# A nanobody against a Leptospira PilZ domain protein

The starting design is a nanobody (VHH) that sits on a PilZ domain-containing protein from Leptospira, using all three CDR loops. All structures and binding effects here are computed, not measured.

Target sequence: MRERRQSERIYSEELCKFKVIIRSSTSVFNGFIMNISDIGVAVVSTIQSEDNIIVGEVISGQIQFPDSWDKLKFDGVIARKDYVSNDDCDSLILGIKFSNRITLPPNILKLALFVGGR

Starting nanobody: QVQLVESGGGLAKPGGSLRLSCVATGTTGTIVLMGWYRQAPGKDRELVAEILSSVSTNYADSVKGRFTISRDDAKNAVYLQMSDLKSEDTAVYYCNIVVIKIRGGIPLAPEYWGQGTRVTVSS

In silico complex, binder last:
């Protein structure tokens, strides 16, 4: 059976209010969701000291919800690391592949209802 | 130009209270996180408390139950109510915010820092 992995990556400006905490063996990093699916998440990182995360590194993480005490825990691997800058700031973008498919909670799934495919 | 203005620091005795305030001006984008860090002499800067919303907060273990963070989005302000102060709370306290900006579909997450306000707890 084909997965629904055309697995839509959910894109919504509201996702930026969801904080992601990423724990590696040596460091803890923070970021905010750019987009998410049941197999992965893209995160814009707030990390100031930057070279401790390596592509291929196994991490654990959690998503903190802006509107509740709920948290979503996950395990994964750093699949991509991109440096982005403009005139007045620099950011690190991390692509994380979950170790196992996760169930997206309703407060994330509802955001897909307002974004058609494109 | 983003500016963070802290106030409320000073001298306190053990067991006393102080309330720190920080107001952000000049922000463009959404302030998604506000918080307080501290740096004691000879130590690294450490997180004290941070707040996403009234129900989504994080605290350092050393301050849980004694400090309370809150935010007022109408004023772009964050507060730290410090109670049961201890000598180990002596530090410079820094306000911190994270803003999300979207430029051409690409999100950026700049952080901004205040100048710091000194808290001294001594008998």
């Amino acid at each position: 059976m084909r997965e629904r992995r055309q697995s839509e990556r959910i894109y919504s400006e509201e996702l930026c209010k969801f904080k992601v905490i990423i724990r590696s063996s040596t460091s803890v990093f923070n970021g905010f969701i750019m987009n998410i699916s049941d197999i992965g998440v893209a995160v814009v990182s707030t990390i100031q000291s930057e070279d401790n995360i390596i592509v291929g590194e196994v991490i654990s993480g959690q998503i903190q919800f802006p509107d509740s005490w709920d948290k979503l825990k996950f395990d994964g691997v750093i699949a991509r690391k991109d440096y982005v800058s403009n005139d007045d700031c620099d950011s690190l973008i991390l692509g994380i592949k979950f170790s196992n498919r996760i169930t997206l909670p309703p407060n994330i799934l509802k955001l897909a209802l307002f974004v058609g495919g494109r | 130009q983003v500016q963070l203005v802290e106030s409320g620091g000073g001298l306190a005795k053990p067991g006393g209270s102080l309330r720190l305030s920080c107001v952000a001006t000049g922000t463009t984008g959404t302030i998604v996180l506000m918080g307080w860090y501290r740096q004691a002499p000879g130590k690294d800067r450490e997180l004290v408390a941070e707040i996403l919303s009234s129900v989504s907060t994080n605290y350092a273990d050393s301050v849980k139950g004694r400090f309370t963070i809150s935010r007022d989005d109408a004023k772009n302000a964050v507060y730290l109510q410090m109670s049961d102060l201890k000598s180990e709370d002596t530090a410079v306290y820094y306000c911190n915010i994270v803003v999300i900006k979207i430029r051409g579909g690409i999100p950026l997450a700049p952080e901004y820092w205040g100048q710091g306000t000194r808290v001294t707890v001594s008998s």

Numbering is sequential along each chain and follows no antibody scheme. The nanobody's Val32 and Leu33 (CDR1) and Val98 and Ile100 (CDR3) gather around target Phe32. CDR2 follows the target from Gln64 to Trp69, and its Glu50 forms a salt bridge with target Lys19. The later part of CDR3 covers target Met34, Val44, Thr46, Val84 and Cys89. Each mutant is made from, and compared with, the best design so far, called the template.

## CDR3, CDR2 and the Phe32 patch

L108P replaces a CDR3 leucine that rests on target Val84 and Cys89. Its predicted effect on binding is negative. No reliable pose emerges, but proline may both shorten the hydrophobic reach and constrain the backbone.

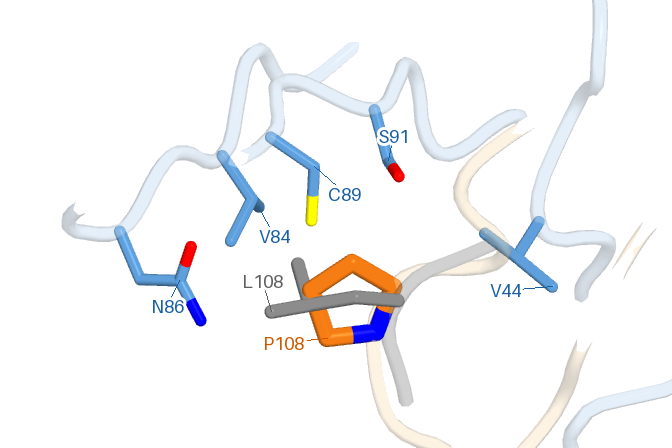
L108P laid onto the earlier pose near target Val84 and Cys89, with the old side chain gray, the new one orange and target residues blue. In every panel, a dashed line is a polar contact in that particular model; the text counts only contacts that most of the models share.

S53K+L108Y changes the same leucine along with Ser53, which hydrogen-bonds to the backbone of target Pro66. Relative to the template, the pair is predicted to bind worse. Its placement is uncertain, and either larger side chain could be responsible.

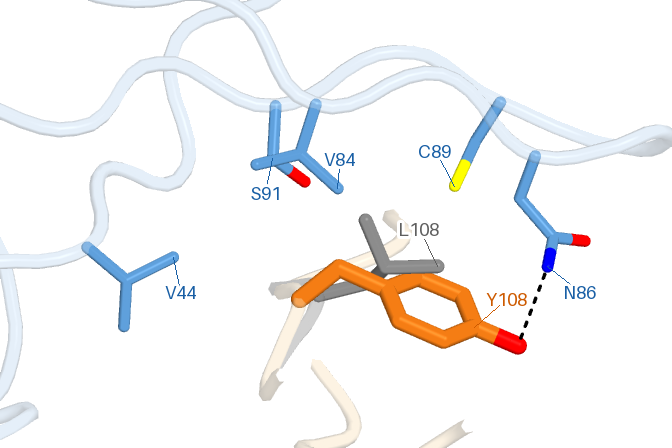
L108Y beside target Val84, Asn86 and Cys89.

L33K puts lysine in place of the CDR1 leucine lying against target Phe32. In the model, it makes for a worse binder, and the starting design remains the template. There is no dependable pose, though a charge plausibly suits this aromatic patch less well than leucine does.

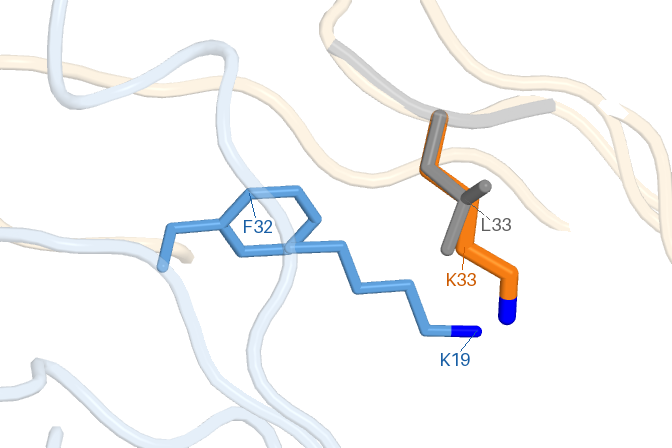
L33K laid onto the earlier pose, with target Lys19 and Phe32.

## Along CDR3

I102Y replaces an isoleucine that has no consistent contact with the target. This mutant is predicted to be a far stronger binder and becomes the template. Tyr102 lies against target Glu13, while the nanobody's Ala109 loses contact with target Val44. The longer, aromatic side chain probably reaches a helical surface that isoleucine cannot.

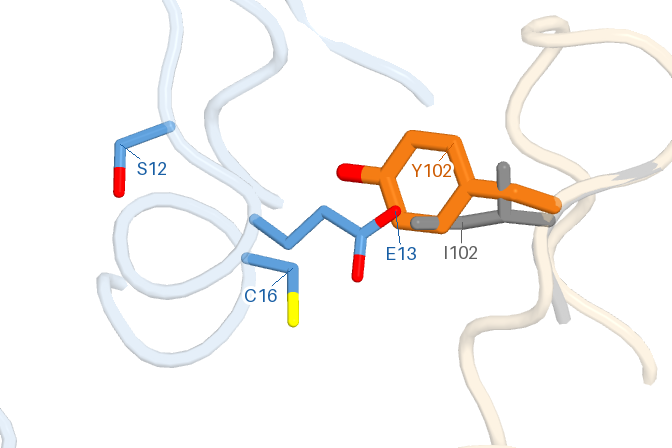
I102Y with target Ser12, Glu13 and Cys16.

P107F replaces a proline seated on target Met34 and Val44. The computed effect on binding is strongly negative. No trustworthy pose results; the compact ring may fit this hydrophobic spot and shape the loop in a way phenylalanine cannot.

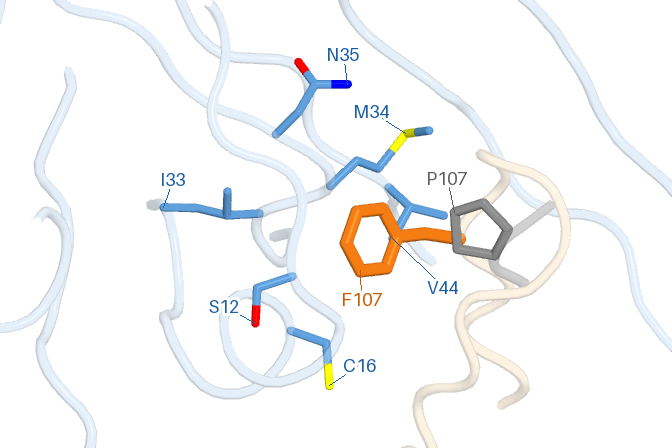
P107F laid onto the earlier pose, near target Met34 and Val44.

P110S changes a nearby proline that leans on target Cys89. Relative to the template, it is expected to bind better, and it is carried forward. Ser110 only grazes target Thr46 and Cys89. The nanobody's Glu111 leaves target Thr46, but its Tyr102 gains target Cys16, so a freer backbone may let the tyrosine settle in.

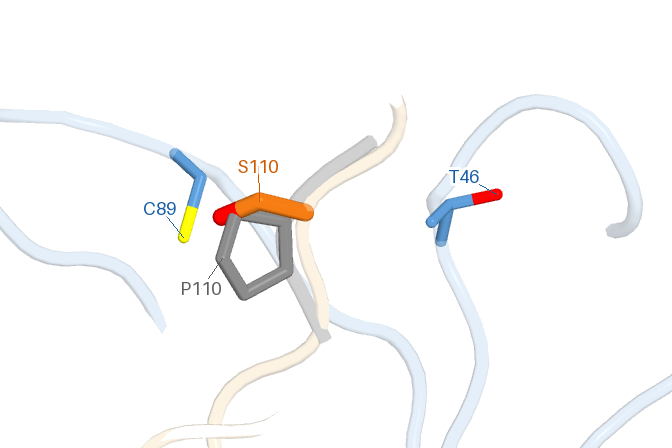
P110S with target Thr46 and Cys89.

## Contacts across the three loops

L33E+R103M replaces the leucine on target Phe32 and an arginine that brushes target Asn86. The pair makes for a worse predicted binder. The nanobody adopts a different pose, in which Glu33 hydrogen-bonds to target Tyr11, touches Met34 and forms a salt bridge with Arg80, while Met103 finds no lasting partner. As with L33K, a charge at position 33 may disrupt the hydrophobic patch, although the two replacements are not separated here.

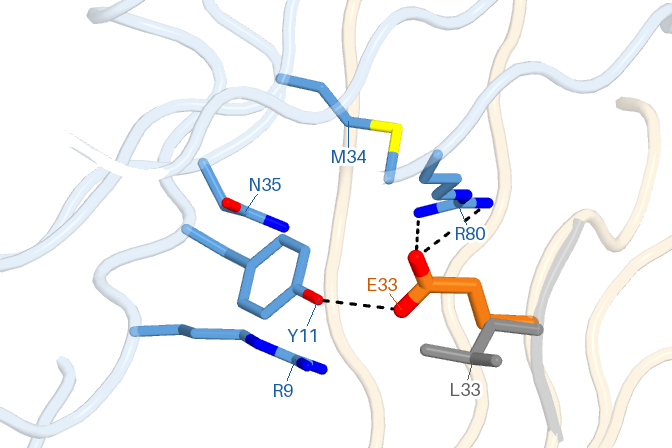
L33E with target Tyr11, Met34 and Arg80, the old binder laid onto the new pose.

V55W enlarges a CDR2 valine that touches target Asp67 and Ser68. As a variant of the template, it is predicted to be a far weaker binder. It has no reliable pose, which suggests that the loop as it stands cannot accommodate tryptophan.

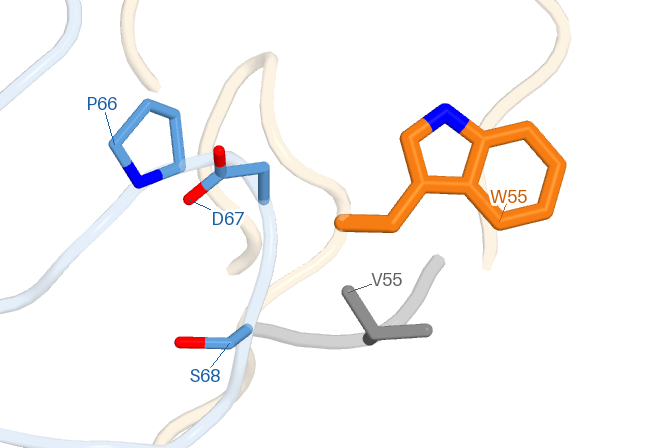
V55W laid onto the earlier pose, with target Pro66, Asp67 and Ser68.

P107F returns on the template that now carries Ser110, where the proline still sits on target Met34 and Val44. The predicted effect is again strongly negative. The pose changes, with Phe107 against target Phe32, Val44, Ser45, Thr46, Cys89 and Ser91. These contacts apparently do not make up for disturbing the original arrangement.

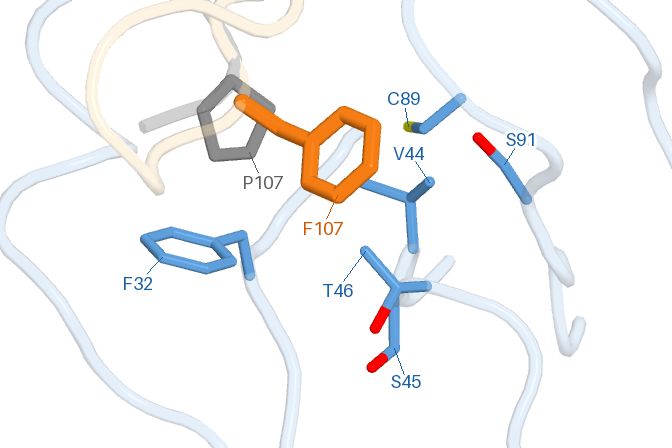
P107F among target Phe32, Val44, Thr46 and Cys89, the old binder laid onto the new pose.

S53L+V55H replaces the serine bonded to the backbone of target Pro66 and the valine on target Asp67 and Ser68. Relative to the template, it is modelled as binding far worse. No clear pose forms; the missing hydroxyl, the added bulk or both could be the cause.

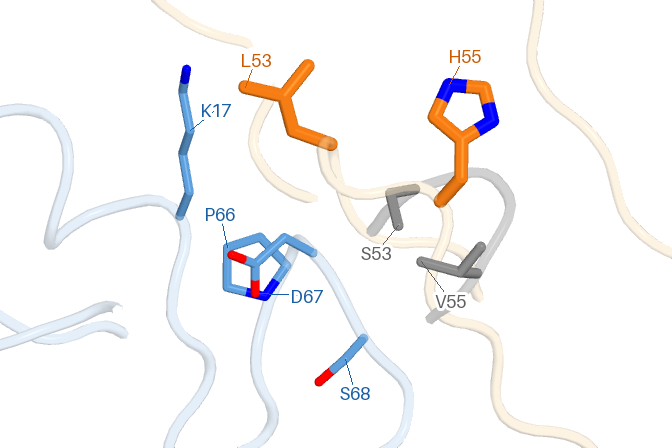
S53L+V55H laid onto the earlier pose, with target Lys17, Pro66, Asp67 and Ser68.

A109N replaces an alanine that touches target Ser45 and hydrogen-bonds through its backbone to target Ser91. It makes for a far worse predicted binder. The pose is unresolved, but a backbone held so close to the target probably leaves little room for asparagine.

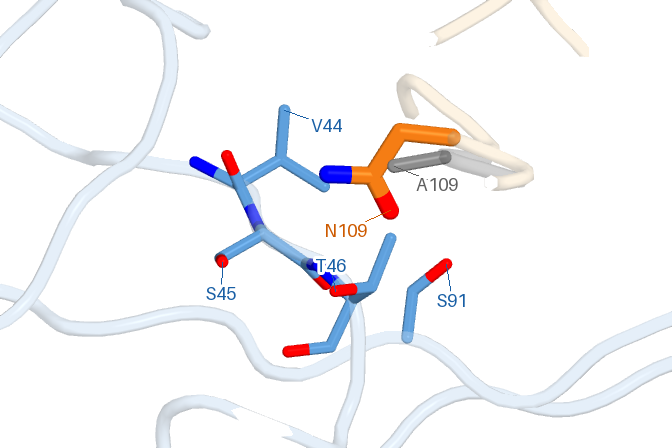
A109N laid onto the earlier pose, with target Ser45, Thr46 and Ser91.

R103K exchanges the arginine skimming target Asn86 for another positive residue. The mutant is predicted to be about as effective a binder as the template, which remains I102Y+P110S. Lys103 makes the same faint contact, suggesting a peripheral position.

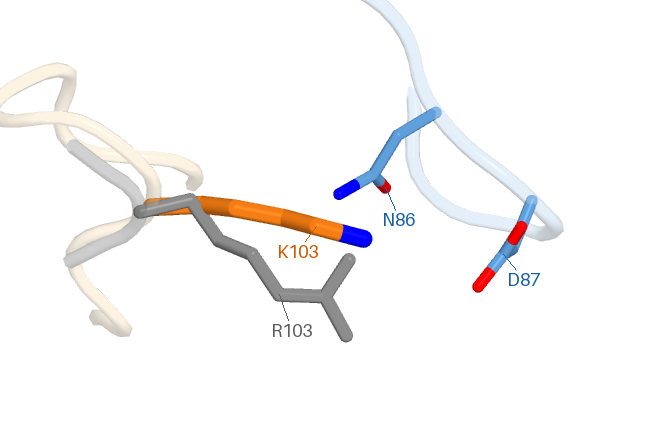
R103K with target Asn86 and Asp87.

## CDR2 on the Pro66 loop, and the hydrophobic contacts

S54G+V55W replaces a serine with no stable target contact and the valine on target Asp67 and Ser68. The computed effect on binding is positive, and the pair joins the template. Gly54 only just meets target Pro66 and Asp67. Trp55 lies across target Asp67, Ser68 and Trp69, hydrogen-bonds to Asp67 and pairs backbone to backbone with Pro66.

The neighbouring nanobody residues adjust too. Leu52 reaches target Pro66, Ser56 gains a backbone bond to it, and Ser53 trades its bond there for contact with target Lys17. Since V55W alone fares far worse on the same template, glycine probably permits a loop shape that makes room for tryptophan. S54G alone is untested.

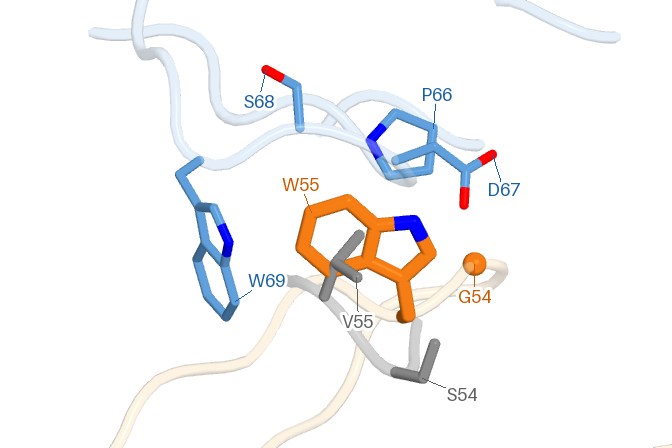
S54G+V55W with target Pro66, Asp67, Ser68 and Trp69.

I100V trims a CDR3 isoleucine resting on target Cys16 and Phe32. Relative to the template, it is expected to bind about the same and is not kept. Val100 retains only target Cys16, while the nanobody's Thr30 picks up target Lys17, perhaps offsetting the loss.

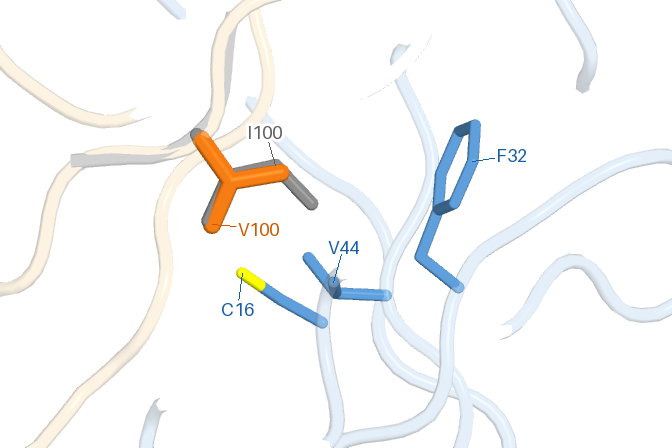
I100V with target Cys16, Phe32 and Val44.

S56V replaces a serine that touches target Pro66 and hydrogen-bonds to target Gln64 and the backbones of Phe65, Pro66 and Ser68. It leaves predicted binding essentially unchanged, so the serine stays. Val56 keeps the backbone bond with target Pro66 and lies along Pro66 to Trp69, while the nanobody's Trp55 loses its backbone bond to target Asp67. Packing seems to compensate for the lost hydrogen bonds.

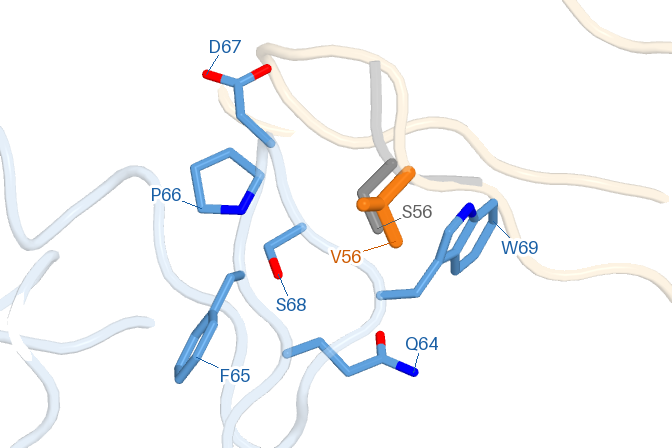
S56V beside target residues Gln64 to Trp69.

I106F replaces a CDR3 isoleucine now in only slight contact with target Met34 and Val84. The mutant is predicted to be a roughly equal binder and is not adopted. Phe106 settles against both of those residues and target Ile93; the contacts do not explain why this brings no gain.

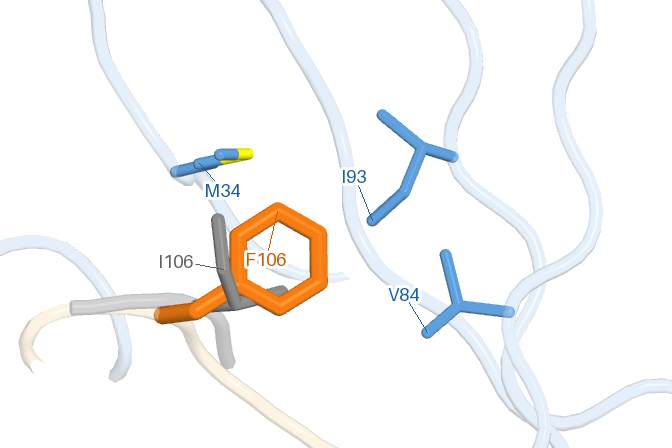
I106F with target Met34, Val84 and Ile93.

V32I+W55A changes the CDR1 valine on target Cys16 and Phe32 and the tryptophan spanning target Asp67 to Trp69. The predicted effect on binding is strongly negative. Ile32 keeps the valine's partners, but Ala55 retains only the backbone bond with target Pro66. Elsewhere in the nanobody, Gly54 and Ser56 gain bonds to that proline and Glu111 regains target Thr46, while Ser56 loses target Gln64 and Ile100 loses target Phe32. Removing the indole ring is the likelier cause, though Ile32 may also crowd its neighbours.

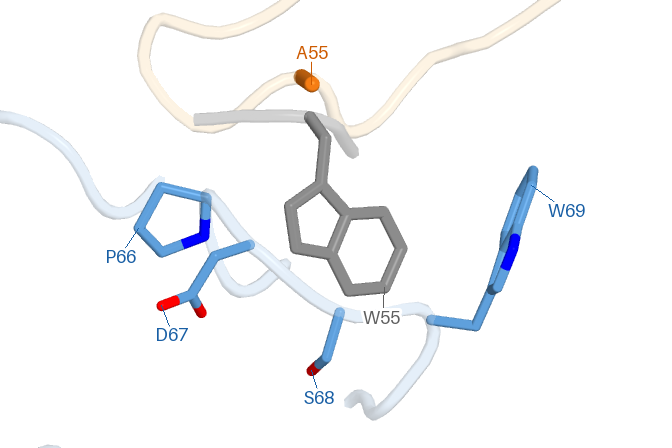
W55A with target Pro66, Asp67, Ser68 and Trp69.

## The whole interface

The best design is I102Y+P110S+S54G+V55W. It has a confidently modelled interface and is predicted to bind far better than the starting design.

Final nanobody: QVQLVESGGGLAKPGGSLRLSCVATGTTGTIVLMGWYRQAPGKDRELVAEILSGWSTNYADSVKGRFTISRDDAKNAVYLQMSDLKSEDTAVYYCNIVVIKYRGGIPLASEYWGQGTRVTVSS

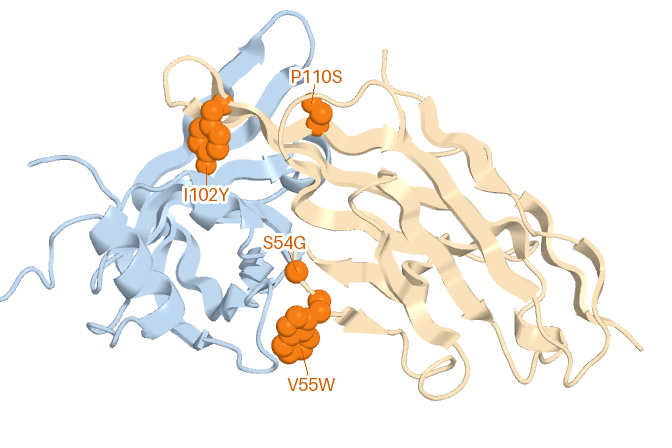
The final complex, with the target pale blue, the nanobody pale orange and side chains that differ from the start as orange spheres.

The predictions favor a hydrophobic centre on target Phe32, built from the nanobody's Val32, Leu33, Val98 and Ile100, with valine also tolerated at 100. In CDR3 they favor tyrosine at 102 to reach target Glu13 and Cys16, proline at 107, leucine at 108, a small alanine at 109, and serine over proline at 110. In CDR2 they favor tryptophan at 55 on the target's Pro66 loop, provided glycine sits at 54. The nanobody's Glu50 and Asn58 keep their polar links to target Lys19 and Gln64, though neither is varied.

Nanobody positions 56, 103 and 106 accept valine, lysine and phenylalanine, respectively, with little predicted change. The predictions argue against a charge at 33, phenylalanine at 107, proline at 108, asparagine at 109 and a bulky ring at 55 without the neighbouring glycine. Larger residues at 53 are also suspect, although they appear only alongside other replacements.